# Side-chain changes in a minibinder against a Bacillota helix-turn-helix domain protein

The target was a helix-turn-helix domain protein from Bacillota: MTKNSNSDHDERGLLPFPVIIAATKGDPDAMKIVLSHYEGDMLTLSVRKMRDERGNTYYGTDQDIYDRLRSRLIRAVLDFKV

The starting minibinder was: QKKNSTPLVLTFYNKKEKILYIIFIYPDPPYQPYVVKVSLKNAKKNFEKAKKEVKEFVEKNYPDDKELEKLVDKKLKEVEKQLDELIKELKQ

Predicted complex (target, then binder):
């Protein structure tokens, strides 16, 4: 059994569609794969300009925004209809 | 001062249907995901139509956010490159 006989053509940086389908049905292992795939994007999108106690600006990850993105990703996958 | 975050953009390709699915997910209210389907049967025309629909959705729901418009345009250009690669692979 092979997963993809022509794997170089259809799997360029995209999640396999069977994984997406399983995640939409609530498969926890499939959902973990989806979350891991988008982890970098969620972290990047959660970066915000912050200030320290001295007033210096720096960039850091806003955990509240990250948590909201992660929750929204999970809900969007569970609500996705093919 | 910008309150809107760049949406998380999910792309999925269904090889049997030959449809590229694009989902825009926002962390801030109103929390409306937007789902777009692009059939590769006439991919260039279908993608141009999809871009127009996405831009109209953004203009209607986030009318004062020019930075969001720019970010959405940038993401759509990235998806277009993925679409072009899929089209080339299908012709092989």
């Amino acid at each position: 059994m092979t997963k993809n006989s022509n794997s170089d053509h259809d799997e360029r940086g995209l999640l396999p569609f069977p994984v997406i389908i399983a995640a939409t049905k609530g498969d926890p292992d499939a959902m973990k794969i989806v979350l891991s795939h988008y982890e970098g994007d969620m972290l990047t999108l959660s970066v915000r300009k912050m200030r320290d106690e001295r007033g210096n600006t720096y960039y850091g990850t806003d955990q509240d925004i990250y948590d909201r993105l992660r929750s929204r990703l999970i809900r969007a996958v569970l609500d996705f209809k093919v | 001062q910008k309150k809107n975050s760049t949406p998380l953009v999910l792309t999925f390709y269904n090889k049997k249907e030959k449809i590229l699915y694009i989902i825009f997910i926002y962390p801030d209210p109103p929390y409306q995901p937007y789902v777009v389907k692009v059939s590769l049967k006439n991919a260039k025309k279908n993608f141009e139509k999809a871009k127009k629909e996405v831009k109209e959705f953004v203009e209607k729901n986030y009318p004062d956010d020019k930075e969001l418009e720019k970010l959405v345009d940038k993401k759509l250009k990235e998806v277009e490159k993925q679409l072009d690669e899929l089209i080339k692979e299908l012709k092989q």

All structures and binding outcomes described here came from computation, not experiment.

## Tyr31Phe + Glu89Ala

Binder loop residue Tyr31 lay against target Arg72, while Glu89 in helix 2 formed a salt bridge with target Arg12. Changing both was predicted to diminish binding, and the starting design remained the baseline. No reliable complex emerged. Losing the charge pair was a plausible cause, although neither change was tested alone.

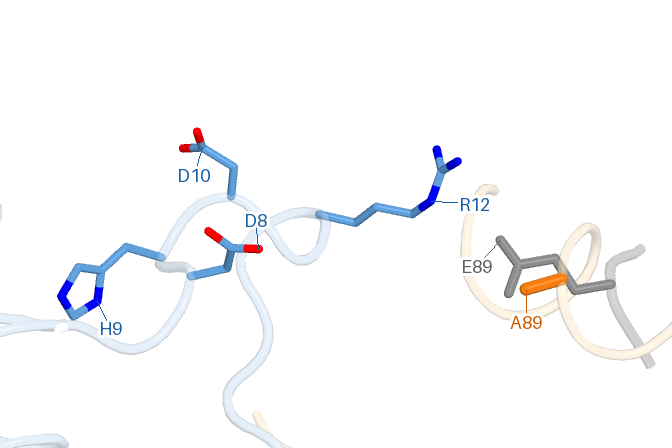
Glu89Ala, with the old side chain gray and the new one orange, beside target Asp8, His9, Asp10 and Arg12 in blue. Dashes in these pictures mark polar contacts in a single prediction; the text counts only contacts that most of the models share.

## Gln92Lys

The binder's last residue, Gln92, had no lasting contact with the target. Lysine left predicted binding essentially unchanged and was not kept. It too found no steady partner, which probably explained the indifference.

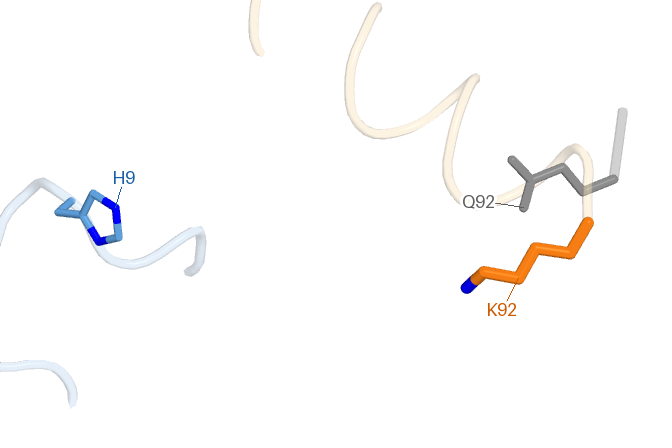
Gln92Lys near target His9.

## Tyr26Phe

Tyr26, in binder strand 2, only grazed target Arg72. Without its hydroxyl, the variant roughly matched the baseline in silico and was set aside. Phe26 remained peripheral. Binder Val35 gained contact with target Phe80 while binder Pro27 and Asp28 lost their bonds to target Arg68, perhaps an even trade.

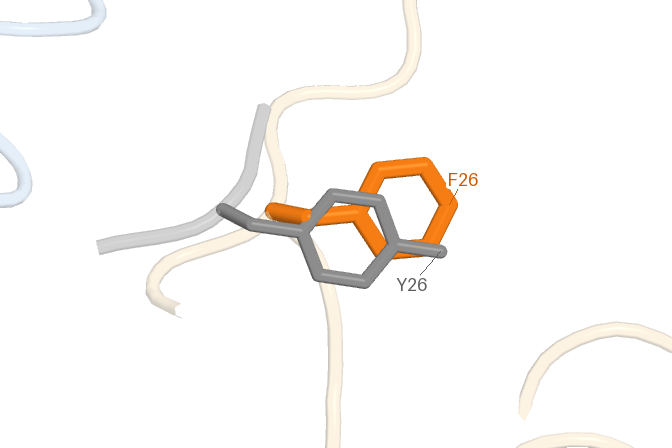
Tyr26Phe, with no target residue close enough to draw.

## Pro27Ala

Binder loop residue Pro27 touched target Leu69 and made a backbone hydrogen bond to target Arg68. Alanine was predicted to boost binding and entered the baseline. Both contacts persisted, so the benefit may have come from freeing the backbone from proline's ring.

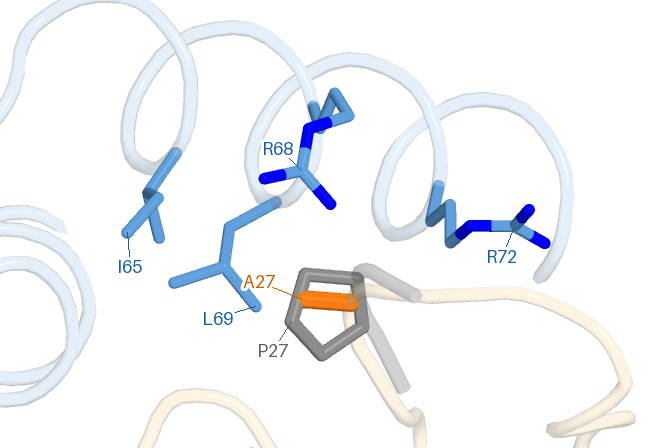
Pro27Ala among target Ile65, Arg68, Leu69 and Arg72.

## Ile23Phe + Pro33Lys

In the binder, Ile23 of strand 2 rested on target Phe80, and loop residue Pro33 brushed target Ala76. The variant underperformed in silico and was dropped. Phe23 still met target Phe80, while Lys33 scarcely reached target Asp79. Extra bulk or a looser loop could have been responsible.

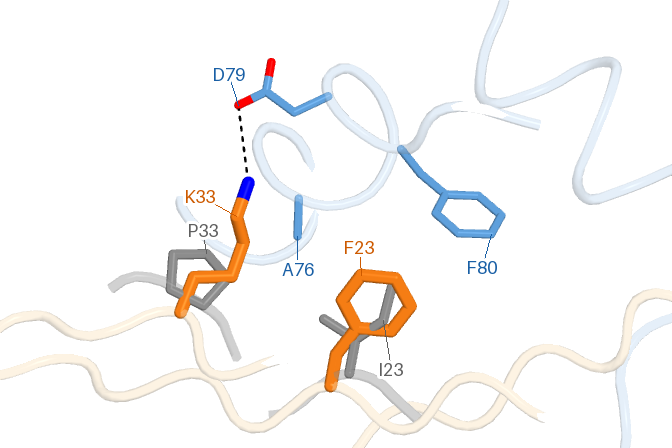
Ile23Phe + Pro33Lys with target Ala76, Asp79 and Phe80.

## Lys2Leu + Leu86Phe

Lys2, in the binder's opening loop, lightly touched target Arg48, and Leu86 in helix 2 packed against target Leu14. Predicted binding diminished sharply, and neither change was retained. The binder could not be placed with confidence. Crowding by the aromatic ring and loss of the positive charge were both possible causes.

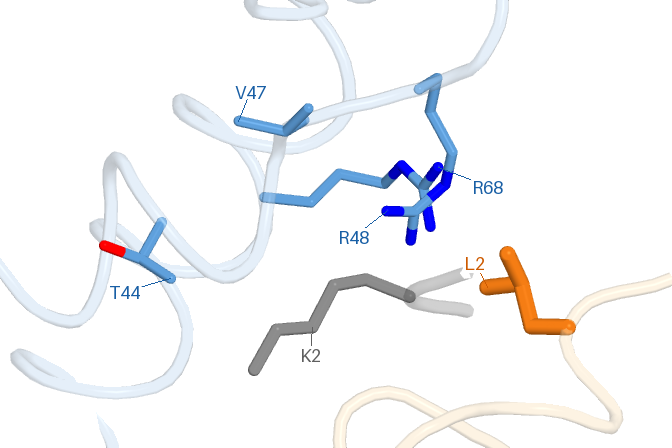
Lys2Leu near target Thr44, Val47, Arg48 and Arg68.

## Tyr21Gln + Tyr31Asp

Binder Tyr21, in strand 2, contacted target Phe80, whereas loop residue Tyr31 now only skimmed target Arg72. This pair outperformed the baseline in silico and was carried forward. Gln21 kept the Phe80 contact, and Asp31 had no steady partner. Binder Phe12 exchanged target Phe17 for Tyr38, and new hydrogen bonds linked binder Asp28 to target Arg72 and binder Gln82 to the backbone of target Gly13. The gain may have reflected this wider resettling.

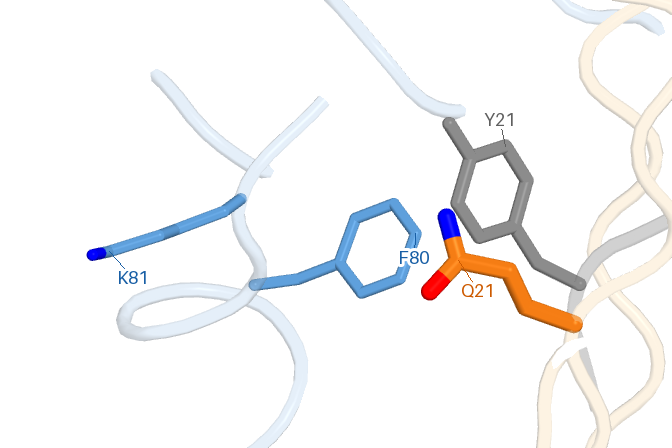
Tyr21Gln beside target Phe80 and Lys81.

## Thr11Ala + Tyr34Val

Thr11, in binder strand 1, made a backbone hydrogen bond to target Tyr38; Tyr34 in strand 3 had no consistent target contact. The variant underperformed badly in silico and was discarded. Ala11 preserved its bond, but binder Gln82 lost its link to target Gly13. That seemed too little to explain the drop, and weakened support within the binder's sheet may have contributed.

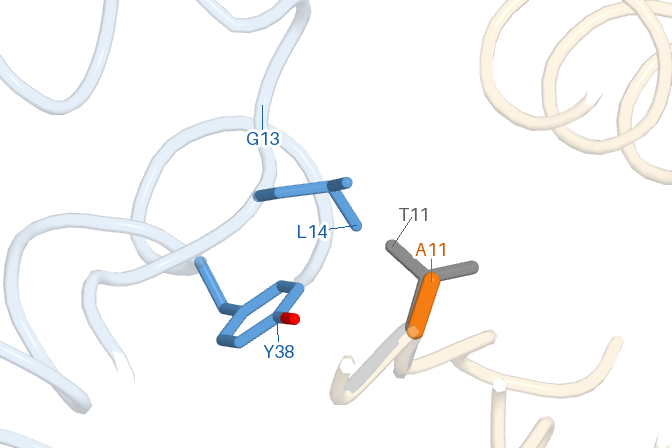
Thr11Ala with target Gly13, Leu14 and Tyr38.

## Gln21Met + Ala27Gly

The binder's strand residue Gln21 and loop residue Ala27 touched target Phe80 and Leu69, respectively. Replacing them was predicted to diminish binding greatly, so the baseline stood. No dependable binding arrangement was found. Glycine may have made the loop too flexible, though methionine could not be excluded as the cause.

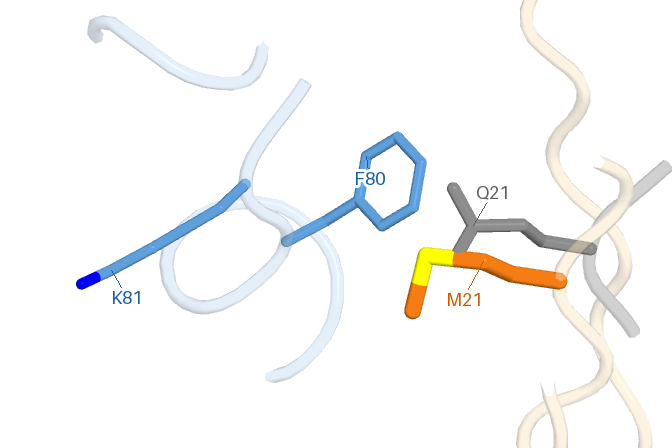
Gln21Met beside target Phe80 and Lys81.

## Leu10Phe

Leu10, in binder strand 1, sat against target Tyr38 and Leu73. Phenylalanine underperformed by a wide margin in silico and was rejected. It reached the same partners, but binder Phe12, Asn14 and Ile25 lost contact with target Tyr38, Phe17 and Ala76, respectively. Binder Lys15 and Leu20 instead settled on target Phe17 and Leu14, suggesting that the larger ring had shifted the interface.

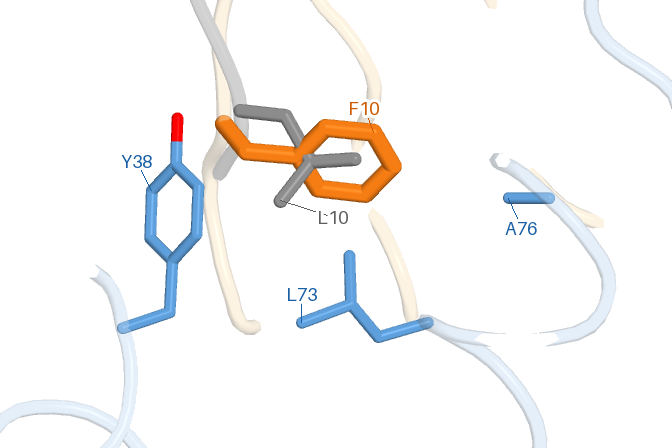
Leu10Phe among target Tyr38, Leu73 and Ala76.

## Phe12Arg + Leu86Glu

Binder Phe12, in strand 1, nestled among target Ile20, Tyr38 and Phe80, while Leu86 in helix 2 met target Leu14. The changes were predicted to diminish binding severely and were abandoned. No credible complex formed, probably because charged groups were costly to bury against these largely nonpolar surfaces.

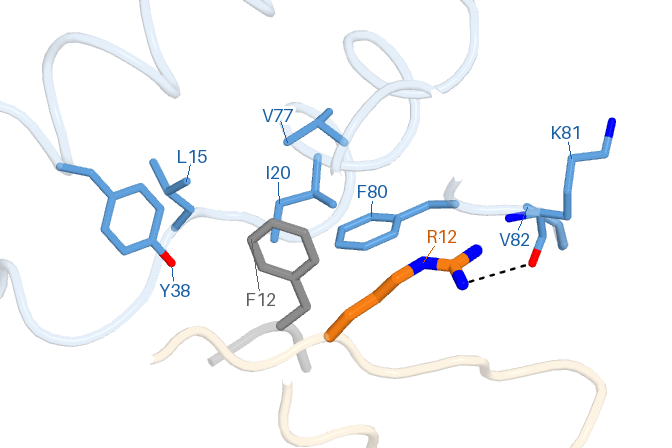
Phe12Arg with target residues including Ile20, Tyr38, Val77 and Phe80.

## Asn14Trp

Asn14 of binder strand 1 leaned on target Phe17. With tryptophan there, the variant greatly underperformed in silico, and asparagine stayed. The binder's placement became uncertain, suggesting too little room for an indole ring despite the aromatic neighbor.

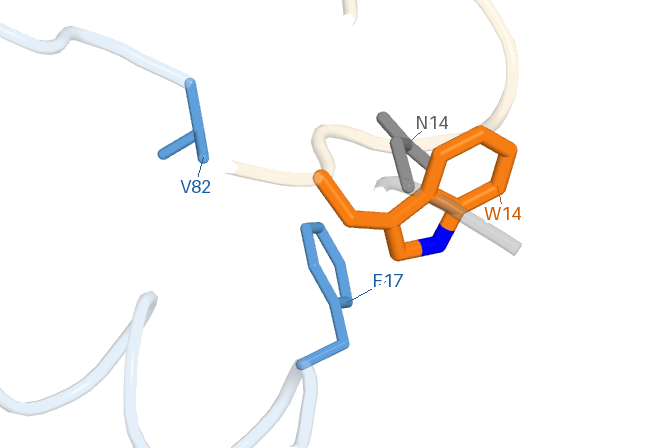
Asn14Trp near target Phe17 and Val82.

## Leu20Ala

Binder Leu20, in strand 2, made only glancing contact with target Leu14. Shortening it strongly diminished predicted binding, and leucine was retained. The variant yielded no trustworthy complex. So slight a contact hardly explained this; leucine may instead have supported the binder's own fold.

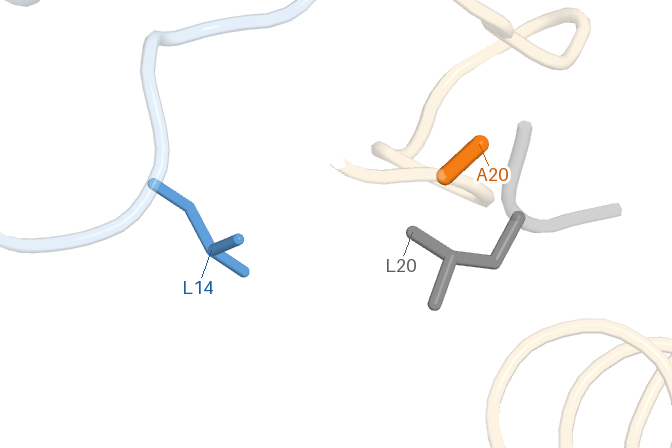
Leu20Ala beside target Leu14.

## Glu85Ser

Glu85, in binder helix 2, lay alongside target Arg12. The serine variant outperformed the baseline in silico and replaced it. Ser85 still touched Arg12, and binder Phe12 gained contact with target Val77. A smaller side chain may have allowed a closer fit, and negative charge appeared unnecessary here.

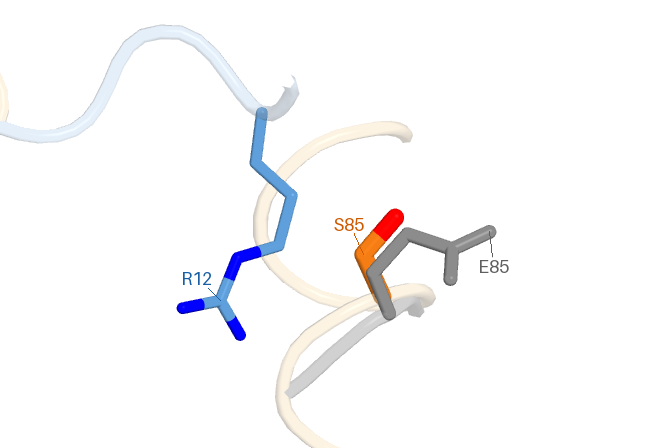
Glu85Ser beside target Arg12.

## Pro7Val + Asn14Asp

In binder strand 1, Pro7 grazed target Leu45 and Asn14 contacted target Phe17. Together the changes were predicted to boost binding, and both were adopted. Their own contacts stayed the same. Binder Thr6 moved from target Leu45 to Leu69, binder Leu71 met target Leu45, and binder Phe12 lost target Val77. Valine may have suited the strand better while aspartate preserved asparagine's size, but their effects were not separated.

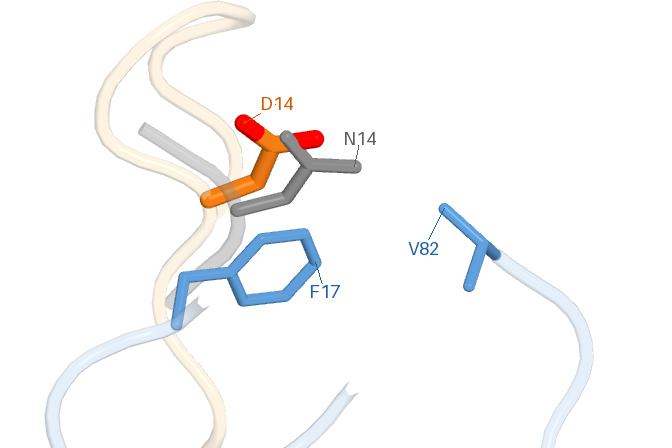
Asn14Asp near target Phe17 and Val82.

## Asn4Tyr + Tyr26Phe

Binder loop residue Asn4 and strand 2 residue Tyr26 made backbone hydrogen bonds to target Arg48 and Arg72, respectively. The variant outperformed the baseline in silico and was kept. Both bonds survived, and Tyr4 added a hydrogen bond to target Asp64 while packing against target Asp64, Ile65 and Arg68. Its ring and hydroxyl offered a plausible explanation, since Tyr26Phe alone had been neutral on an earlier baseline, although a joint effect remained possible.

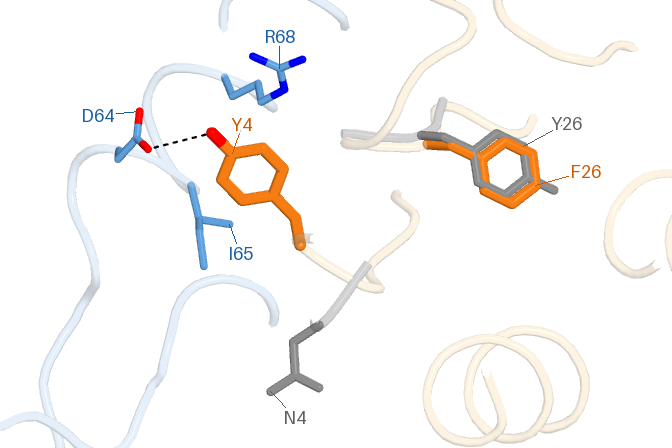
Asn4Tyr + Tyr26Phe with target Asp64, Ile65 and Arg68.

## The resulting design and the target's preferences

The best design combined Asn4Tyr + Pro7Val + Asn14Asp + Tyr21Gln + Tyr26Phe + Pro27Ala + Tyr31Asp + Glu85Ser. It far outperformed the starting design in silico and had a confidently modelled interface.

Its sequence was: QKKYSTVLVLTFYDKKEKILQIIFIFADPPDQPYVVKVSLKNAKKNFEKAKKEVKEFVEKNYPDDKELEKLVDKKLKEVEKQLDSLIKELKQ

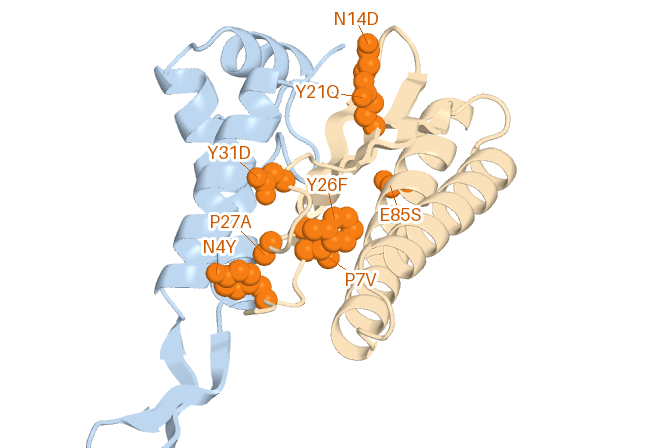
The final complex, with the target pale blue, the binder pale orange and side chains differing from the start as orange spheres.

The predictions favored a closely fitted hydrophobic center. Binder Leu8, Leu10 and Ile25 supplied aliphatic side chains to the patch around target Tyr38 and Leu73, binder Phe12 and Ile23 covered target Phe80, and binder Leu86 met target Leu14.

Around that center, the favored design used polar contacts. Binder Lys2, Asp31 and Glu89 formed salt bridges with target Asp64, Arg72 and Arg12, respectively, and binder residues 26 to 28 made backbone hydrogen bonds to target Arg72. It carried a hydrogen-bonding aromatic residue at binder position 4, compact polar residues at 14 and 85, and alanine at 27.

The predictions argued against large rings at binder positions 10 and 14 and against trimming Leu20. Less certainly, because these changes came in pairs, they also disfavored charges at 12 and 86, extra bulk at 23 and 86, glycine at 27 and removal of the acid at 89.